The target is a cyanovirin-N domain-containing protein from Aspergillus. The site, approached here by a nanobody, combines an acidic helical surface with a neighboring stretch of loop. All the structures and binding effects that follow are inferred by computation, and none has been observed experimentally.

The target sequence is: MKLISTLIATTLALAASVRAADCTTGLNYCSGVLDDVDPRYNAIMRNLIIQRNGNNWWTDISDTPDNYLWHCESGGGLSIVRGCNYGCVNAGAGSSDYCRWQS

The starting nanobody is: EVQLVESGGGLVQPGGSLRLSCAASGFTFSKYNVGWFRQAPGQEREFVALILNVRGGTDYEDSAKGRFTISRDNAKNTVYLQMNSLKPEDTGVYFCAAVRYYTTDRSNFKYWGQGTQVTVSS

Folding the sequences together gives this model.
């Protein structure tokens, strides 16, 4: 009786050990910085681009997360701020990233 | 396993030319910006050139402008640095490095090659 209860408690404790890291709500991010925060953001960014522009050759190869500046929403969500034609600048911890103006 | 492998270094006279290559594997090359850094003896690694994955944009340190050209071939997972009009002050170990955003700060780069020696001497 007691051994069964101990094994169940042990397995439940292991299942609760890890939480995903979230971006800081209200800051803007380059795609590569979001990848550094948590790799799950790659799929989130891709899905948002697909919702915006469709799932096709262009969005698969050319219209990628690296082309955009991203806004961190509450609850770890994202939205697109705008396109970055000349690269996205990492402004450092605690600051919003931004699009580079010209090449 | 991520690898960046530089090649094309060597000994050249002042005014000569070299073409460096950086062959990449183990990551999605087309998502990365690639830069070249140079380390002279007793110095820190200094930024030389950067090529973006977005629209092929480039950036150069001042002394490289007009002499060096960075380019990339995504089909070959390779970045090139064409170095013309070489000067003795260009001597050093040249490293390629990769990062997923714009930066010229060496501390921000995620992946590094092992370097190739360039020596400009008469």
């Amino acid at each position: 009786m007691k051994l069964i209860s101990t094994l169940i408690a042990t397995t439940l404790a292991l299942a609760a050990s890890v939480r995903a890291a979230d971006c800081t709500t209200g800051l803007n991010y380059c795609s590569g910085v979001l990848d550094d925060v948590d790799p799950r953001y790659n799929a989130i960014m891709r899905n948002l681009i697909i919702q915006r522009n469709g799932n096709n050759w262009w969005t698969d190869i050319s219209d990628t997360p690296d082309n955009y500046l991203w806004h961190c929403e509450s609850g770890g969500g994202l939205s697109i701020v705008r396109g970055c034609n000349y690269g996205c600048v990492n402004a450092g911890a605690g600051s919003s990233d931004y699009c580079r103006w010209q090449s | 396993e991520v690898q960046l492998v530089e090649s094309g270094g060597g000994l050249v006279q002042p005014g000569g030319s070299l073409r460096l290559s950086c062959a990449a594997s183990g990551f999605t090359f087309s998502k990365y910006n690639v830069g070249w850094f140079r380390q002279a003896p007793g110095q820190e690694r200094e930024f030389v050139a950067l090529i973006l994955n977005v629209r092929g944009g480039t950036d150069y340190e001042d002394s490289a402008k007009g002499r060096f050209t960075i380019s990339r071939d995504n089909a070959k997972n390779t970045v090139y640095l064409q170095m013309n009009s070489l000067k003795p002050e260009d001597t050093g170990v040249y490293f390629c490095a990769a990062v997923r955003y714009y930066t010229t700060d060496r501390s921000n780069f995620k992946y590094w090659g092992q370097g190739t020696q360039v020596t400009v001497s008469s």

Numbering runs sequentially along each chain, with no antibody scheme. The target's helices present Gly32, Asp35, Asp66 and Asn67, while its loops supply Cys84 through Asn90, along with Arg100. The binder, which has an Arg100 of its own, starts out engaging this surface through CDR2 and CDR3.

Round 1 makes p.Val54Ile in CDR2, where the valine rests against target Asp66. The variant is predicted to bind far better and becomes the current lead. Isoleucine keeps that contact and reaches target Asn67, while binder Tyr102 picks up target Gly87. The extra carbon probably fills space that valine leaves open, without giving up the branched shape.

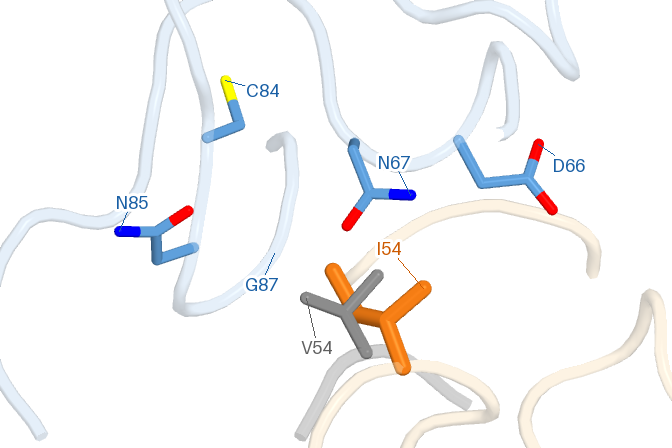
The p.Val54Ile mutation, with the old side chain in gray, the new one in orange, and target residues including Asp66 and Asn67 in blue. Each close-up shows one of several predicted models, with close polar atoms joined by dashes; the description keeps to bonds found in a majority of the models.

In round 2, p.Arg100Ser replaces the CDR3 arginine that lies against target Gly32 and forms salt bridges with Asp35 and Asp66. This is computed to be strongly unfavorable. No reliable pose emerges, presumably because a short, neutral serine can neither reach those carboxylates nor offset their charge.

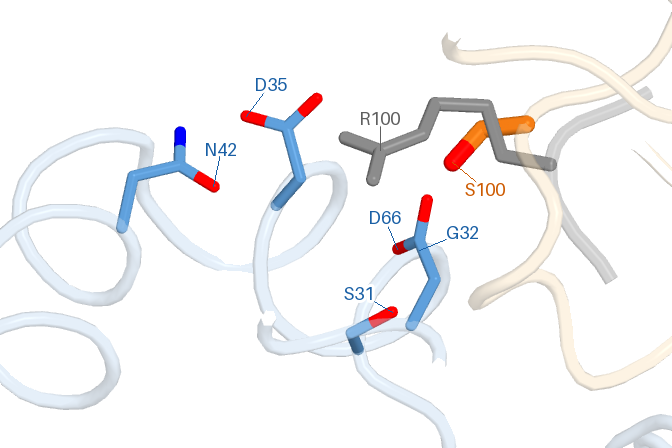
The p.Arg100Ser variant laid onto the lead's pose, near target Gly32, Asp35 and Asp66.

Round 3 tests p.Gly57Leu at a CDR2 position with no persistent target contact. Predicted binding is essentially unchanged, so glycine stays. The leucine meets target Tyr86, but binder Leu52 loses that ring, Ile54 loses target Asn67, and binder Arg55 rearranges its hydrogen bonds. It looks like a trade of contacts with no net gain.

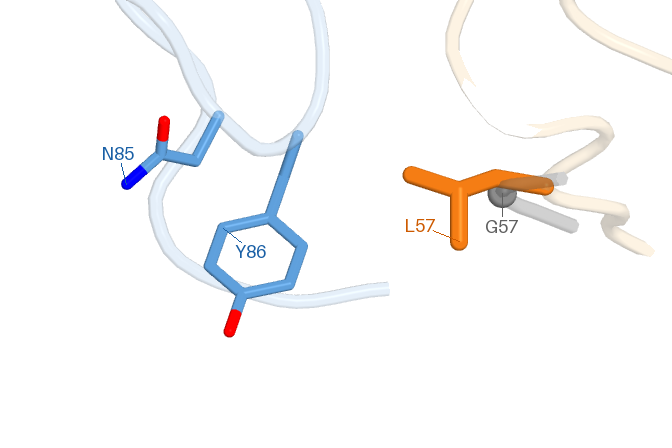
The p.Gly57Leu mutation beside target Asn85 and Tyr86.

Round 4 moves one residue along to p.Thr58Gln, where the threonine only grazes target Arg100. The mutation is computed to be about neutral and is not kept. Glutamine is just as peripheral, which suggests that this side chain contributes little to the interface.

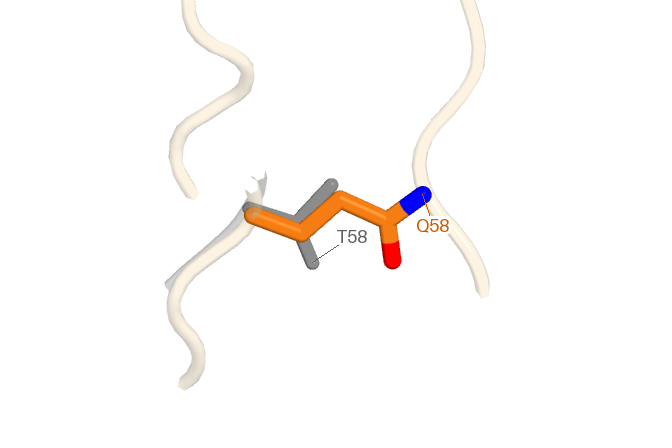
The p.Thr58Gln mutation, with no target residue close enough to draw.

In round 5, p.Leu52Val shortens the CDR2 leucine that leans on target Tyr86. The variant is predicted to bind much worse, and its placement becomes uncertain. Valine is still hydrophobic, but it branches closer to the backbone and may fall short of the ring.

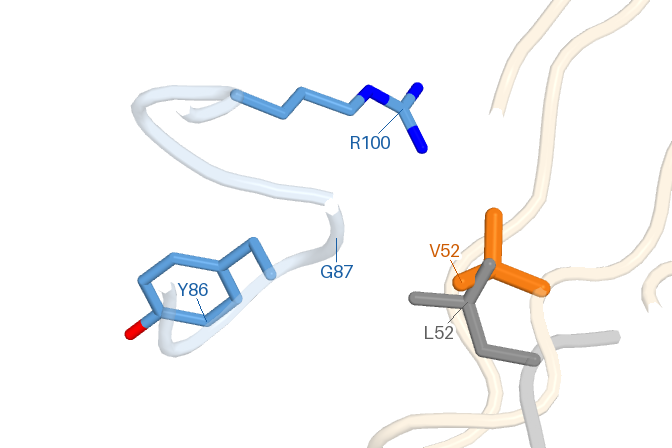
The p.Leu52Val mutation with target Tyr86, Gly87 and Arg100.

Round 6 makes p.Tyr102Ile in CDR3. The tyrosine lies across target Gly87, Val89 and Arg100, and its backbone hydrogen bonds to that of target Cys88. The change is computed to be unfavorable. Isoleucine retains those partners and even adds a backbone bond to target Asn90. Although other contacts form too, binder Leu52 loses target Tyr86, and binder Asn53 and Ile54 let go of target Asp66, so the local fit may come at CDR2's expense.

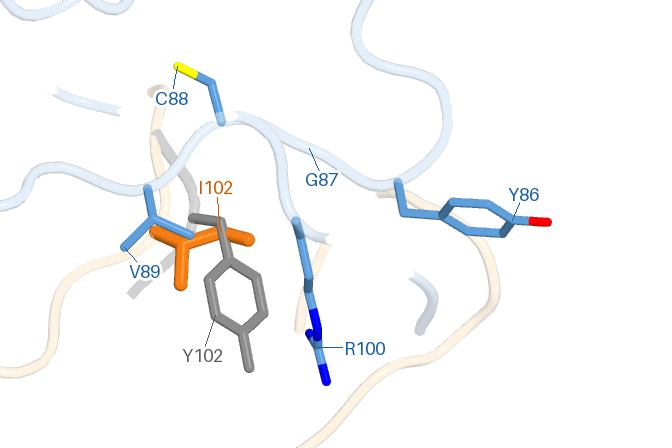
The p.Tyr102Ile mutation against target Tyr86 through Val89 and Arg100.

Round 7 brings p.Asp59Glu to the CDR2 aspartate that sits against target Arg100 in a salt bridge. This variant is predicted to bind worse. Glutamate preserves the bridge but loses the packing, and binder Ile54 slips off target Asn67. With charge unchanged, the added length is the likely problem.

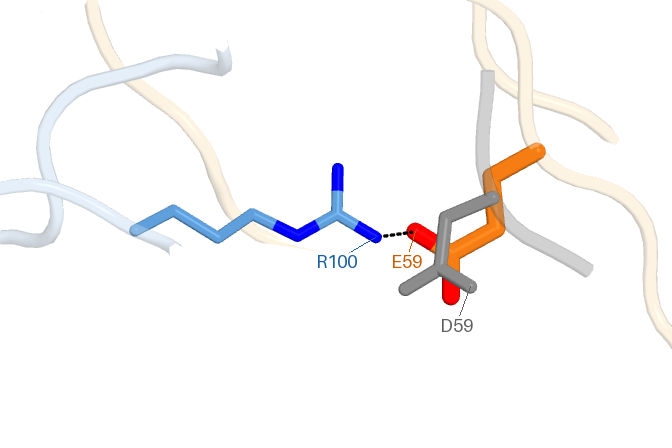
The p.Asp59Glu mutation opposite target Arg100.

Round 8 alters the same ion pair with p.Asp59Gln, which is computed to be highly unfavorable. Only a hydrogen bond to target Arg100 remains, and binder Ile54 again loses target Asn67. Glutamine is about as long as glutamate, so the larger penalty plausibly reflects the missing charge.

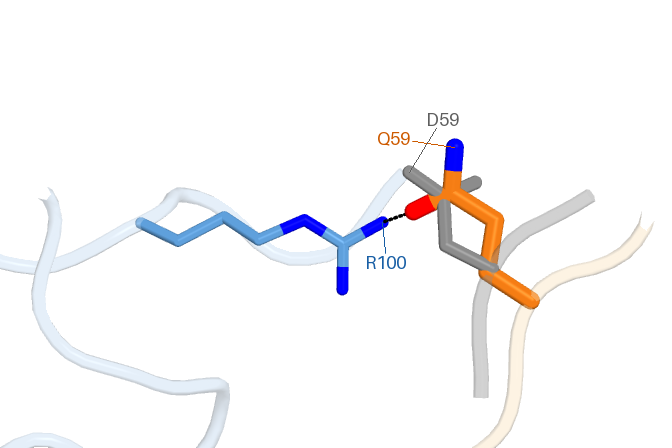
The p.Asp59Gln mutation beside target Arg100.

In round 9, p.Tyr102Gln removes the ring that covers target Gly87, Val89 and Arg100. The nanobody is predicted to bind far worse and has no well-defined pose. Since isoleucine costs less, this spot seems to need nonpolar bulk that a flexible amide cannot supply.

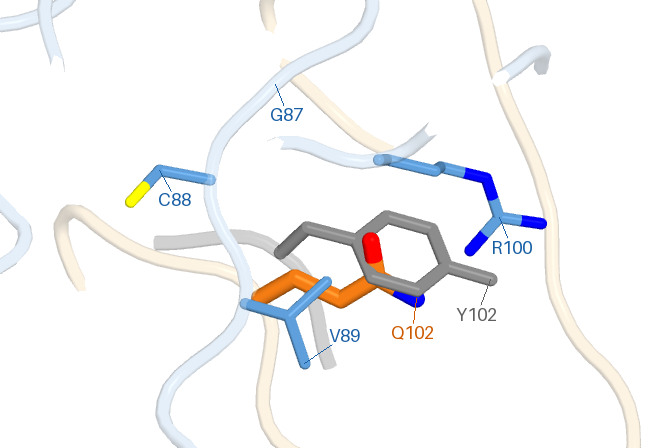
The p.Tyr102Gln mutation with target Gly87, Cys88, Val89 and Arg100.

Round 10 returns to the leucine against target Tyr86 with p.Leu52Phe. The mutation is computed to be very unfavorable, leaving no dependable complex to inspect. Aromatic rings can stack, but phenylalanine may be too large or rigid here. Taken with valine, it suggests a narrow tolerance for shape.

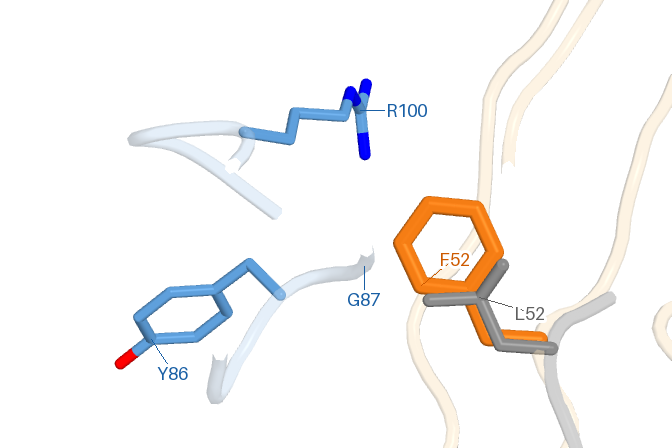
The p.Leu52Phe mutation near target Tyr86, Gly87 and Arg100.

Round 11 introduces p.Asn108Phe in CDR3, where the asparagine has no consistent partner on the target. The variant is predicted to bind better, and Phe108 joins Ile54 in the current lead. The ring settles against target Asn90, possibly extending the edge of the interface, though that contact need not be the cause of the gain.

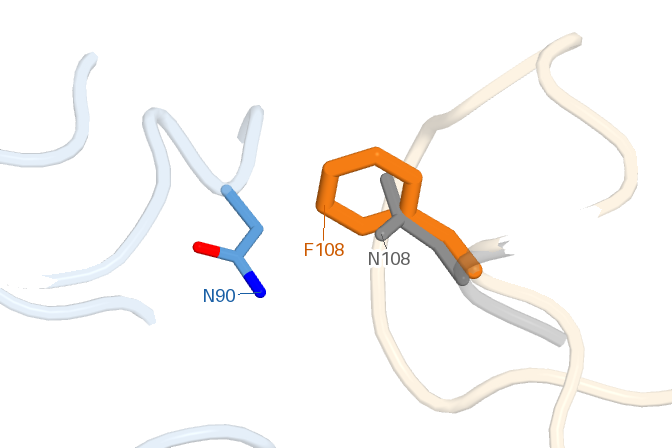
The p.Asn108Phe mutation next to target Asn90.

Round 12 makes p.Lys31Arg in CDR1, where the lysine just brushes target Asp66. This is computed to be favorable and is carried forward. Arginine both packs against that aspartate and forms a salt bridge with it. The charge is the same, so the benefit probably comes from the longer reach and flat guanidinium group, which pairs well with a carboxylate.

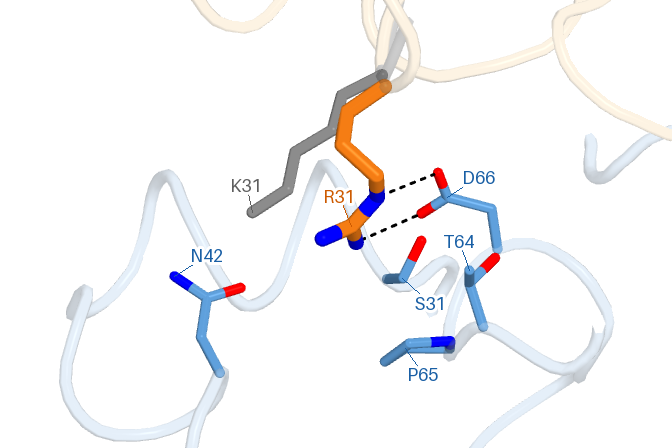
The p.Lys31Arg mutation with target Thr64, Pro65 and Asp66.

In round 13, p.Phe108Asp exchanges the ring on target Asn90 for a small acid. Predicted binding hardly moves, and the current lead keeps phenylalanine. Aspartate makes no lasting target contact, so the contacts do not explain why it matches phenylalanine when asparagine falls short.

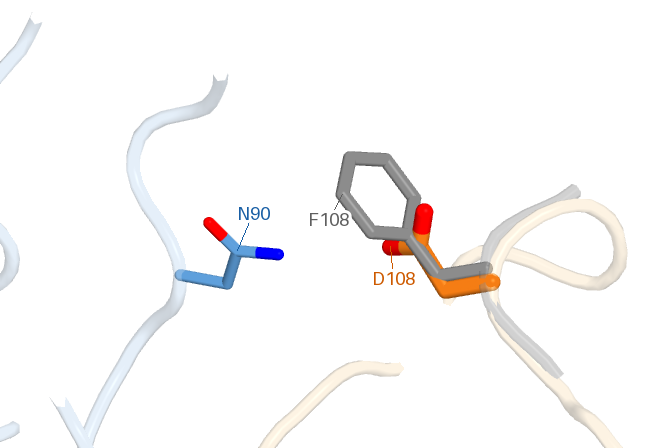
The p.Phe108Asp mutation beside target Asn90.

Round 14 tests p.Arg100Leu, at the binder arginine that spans target Asp35 and Asp66. The variant is predicted to bind much worse and cannot be placed with confidence. Leucine offers more hydrocarbon than serine, but apparently that is no substitute for the salt bridges.

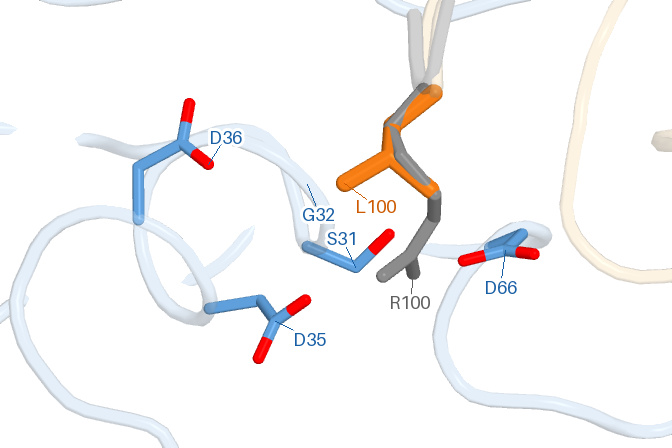
The p.Arg100Leu variant overlaid on the lead's pose, with target Gly32, Asp35 and Asp66.

Round 15 applies p.Arg31Asn to the CDR1 arginine paired with target Asp66. The change is computed to be strongly unfavorable. Asparagine scarcely reaches the aspartate, and binder Ile54 loses target Asn67. New links from binder Arg100 to target Asn42 and from binder Lys110 to target Asp36 do not appear to make up for the lost reach and charge.

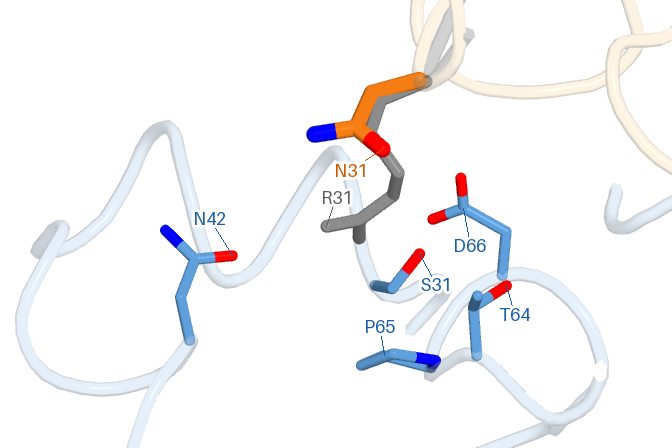
The p.Arg31Asn mutation near target Thr64, Pro65 and Asp66.

In round 16, p.Arg100Phe puts a ring where the binder's arginine meets target Gly32, Asp35 and Asp66. This variant is predicted to bind far worse, with no convincing pose. Small polar, aliphatic and aromatic replacements all fare alike, which points to a need for a long, positively charged side chain.

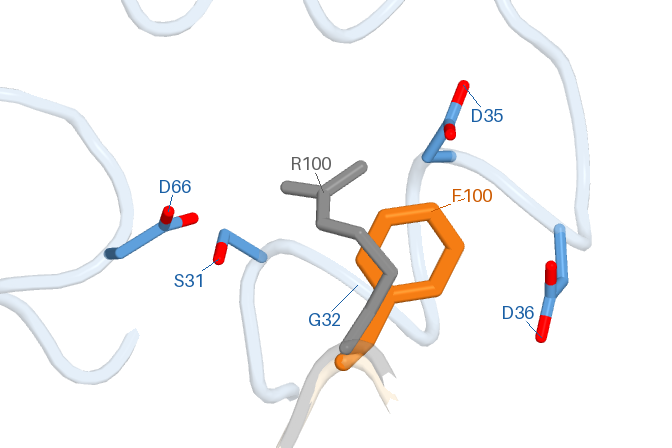
The p.Arg100Phe variant superposed on the lead's pose, by target Gly32, Asp35 and Asp66.

Round 17 makes p.Asp59Ser, trimming the acid that pairs with target Arg100. The mutation is computed to be unfavorable. Serine holds that arginine by a hydrogen bond alone, while binder Lys110 gains a salt bridge to target Asp36. Losing the charge likely accounts for the cost, and a short neutral residue may be easier to accommodate than glutamine.

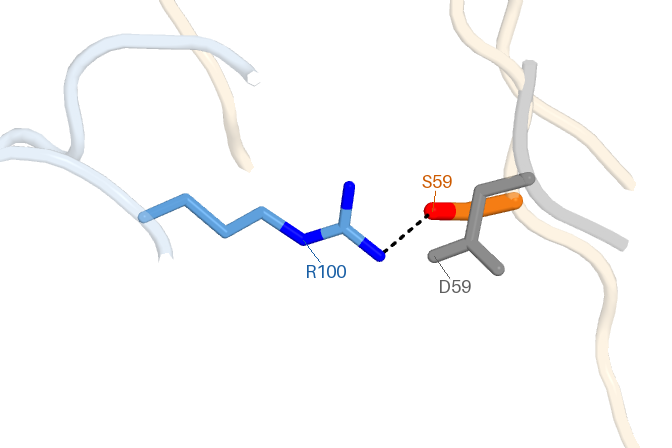
The p.Asp59Ser mutation opposite target Arg100.

Round 18 tests p.Arg31Tyr, replacing the arginine that packs and pairs with target Asp66. The variant is predicted to bind much worse. Tyrosine spreads over target Thr64, Pro65 and Asp66, and CDR3 gains polar contacts, but the CDR1 salt bridge disappears and binder Ile54 loses target Asp66. Broader contact seems a poor exchange for charge pairing here.

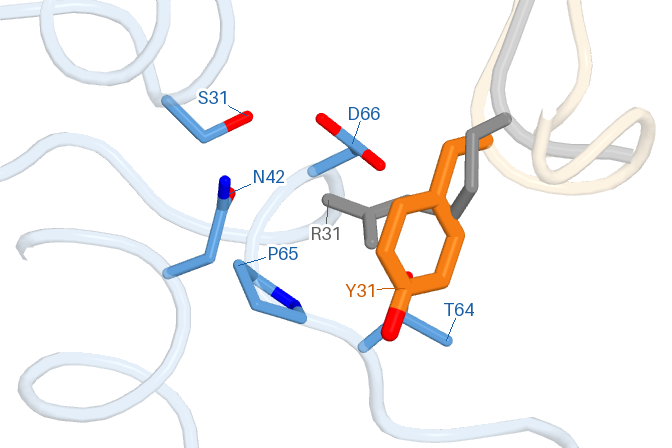
The p.Arg31Tyr mutation with target Thr64, Pro65 and Asp66.

The best design overall is p.Lys31Arg/p.Val54Ile/p.Asn108Phe, which has a confidently modelled interface and is predicted to bind far better than the start.

Its sequence is: EVQLVESGGGLVQPGGSLRLSCAASGFTFSRYNVGWFRQAPGQEREFVALILNIRGGTDYEDSAKGRFTISRDNAKNTVYLQMNSLKPEDTGVYFCAAVRYYTTDRSFFKYWGQGTQVTVSS

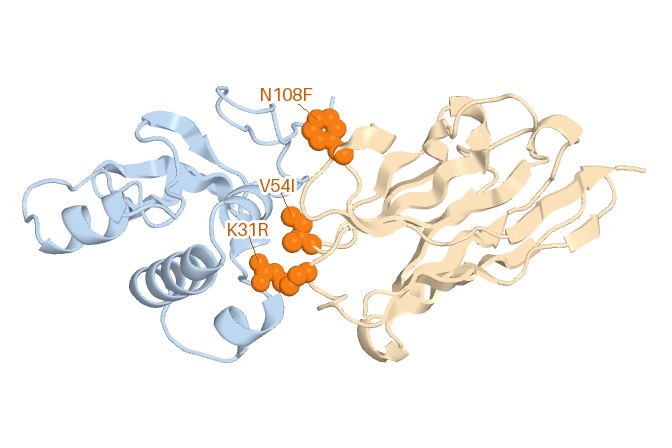
The whole final complex, with the target in pale blue, the binder in pale orange, and the side chains that differ from the start as orange spheres.

Against this target, the predictions favor complementary charges held at the proper distance. The binder does best with arginine at 100 for target Asp35 and Asp66, arginine at 31 for target Asp66, and a short acid, aspartate, at 59 for target Arg100. Around these, the models prefer closely fitted packing: binder Leu52 on target Tyr86, binder Ile54 on target Asp66 and Asn67, and binder Tyr102 along the target loop around Cys88. Binder Asn53, Arg55 and Tyr101 also make contacts, but their tolerance for change is untested.

At the binder's periphery, phenylalanine and aspartate serve about equally at 108, and the larger residues tried at 57 and 58 add nothing. The predictions argue against neutralizing the charged anchors, lengthening the acid at 59, resizing Leu52 or giving up the ring of Tyr102, even when a replacement brings new contacts.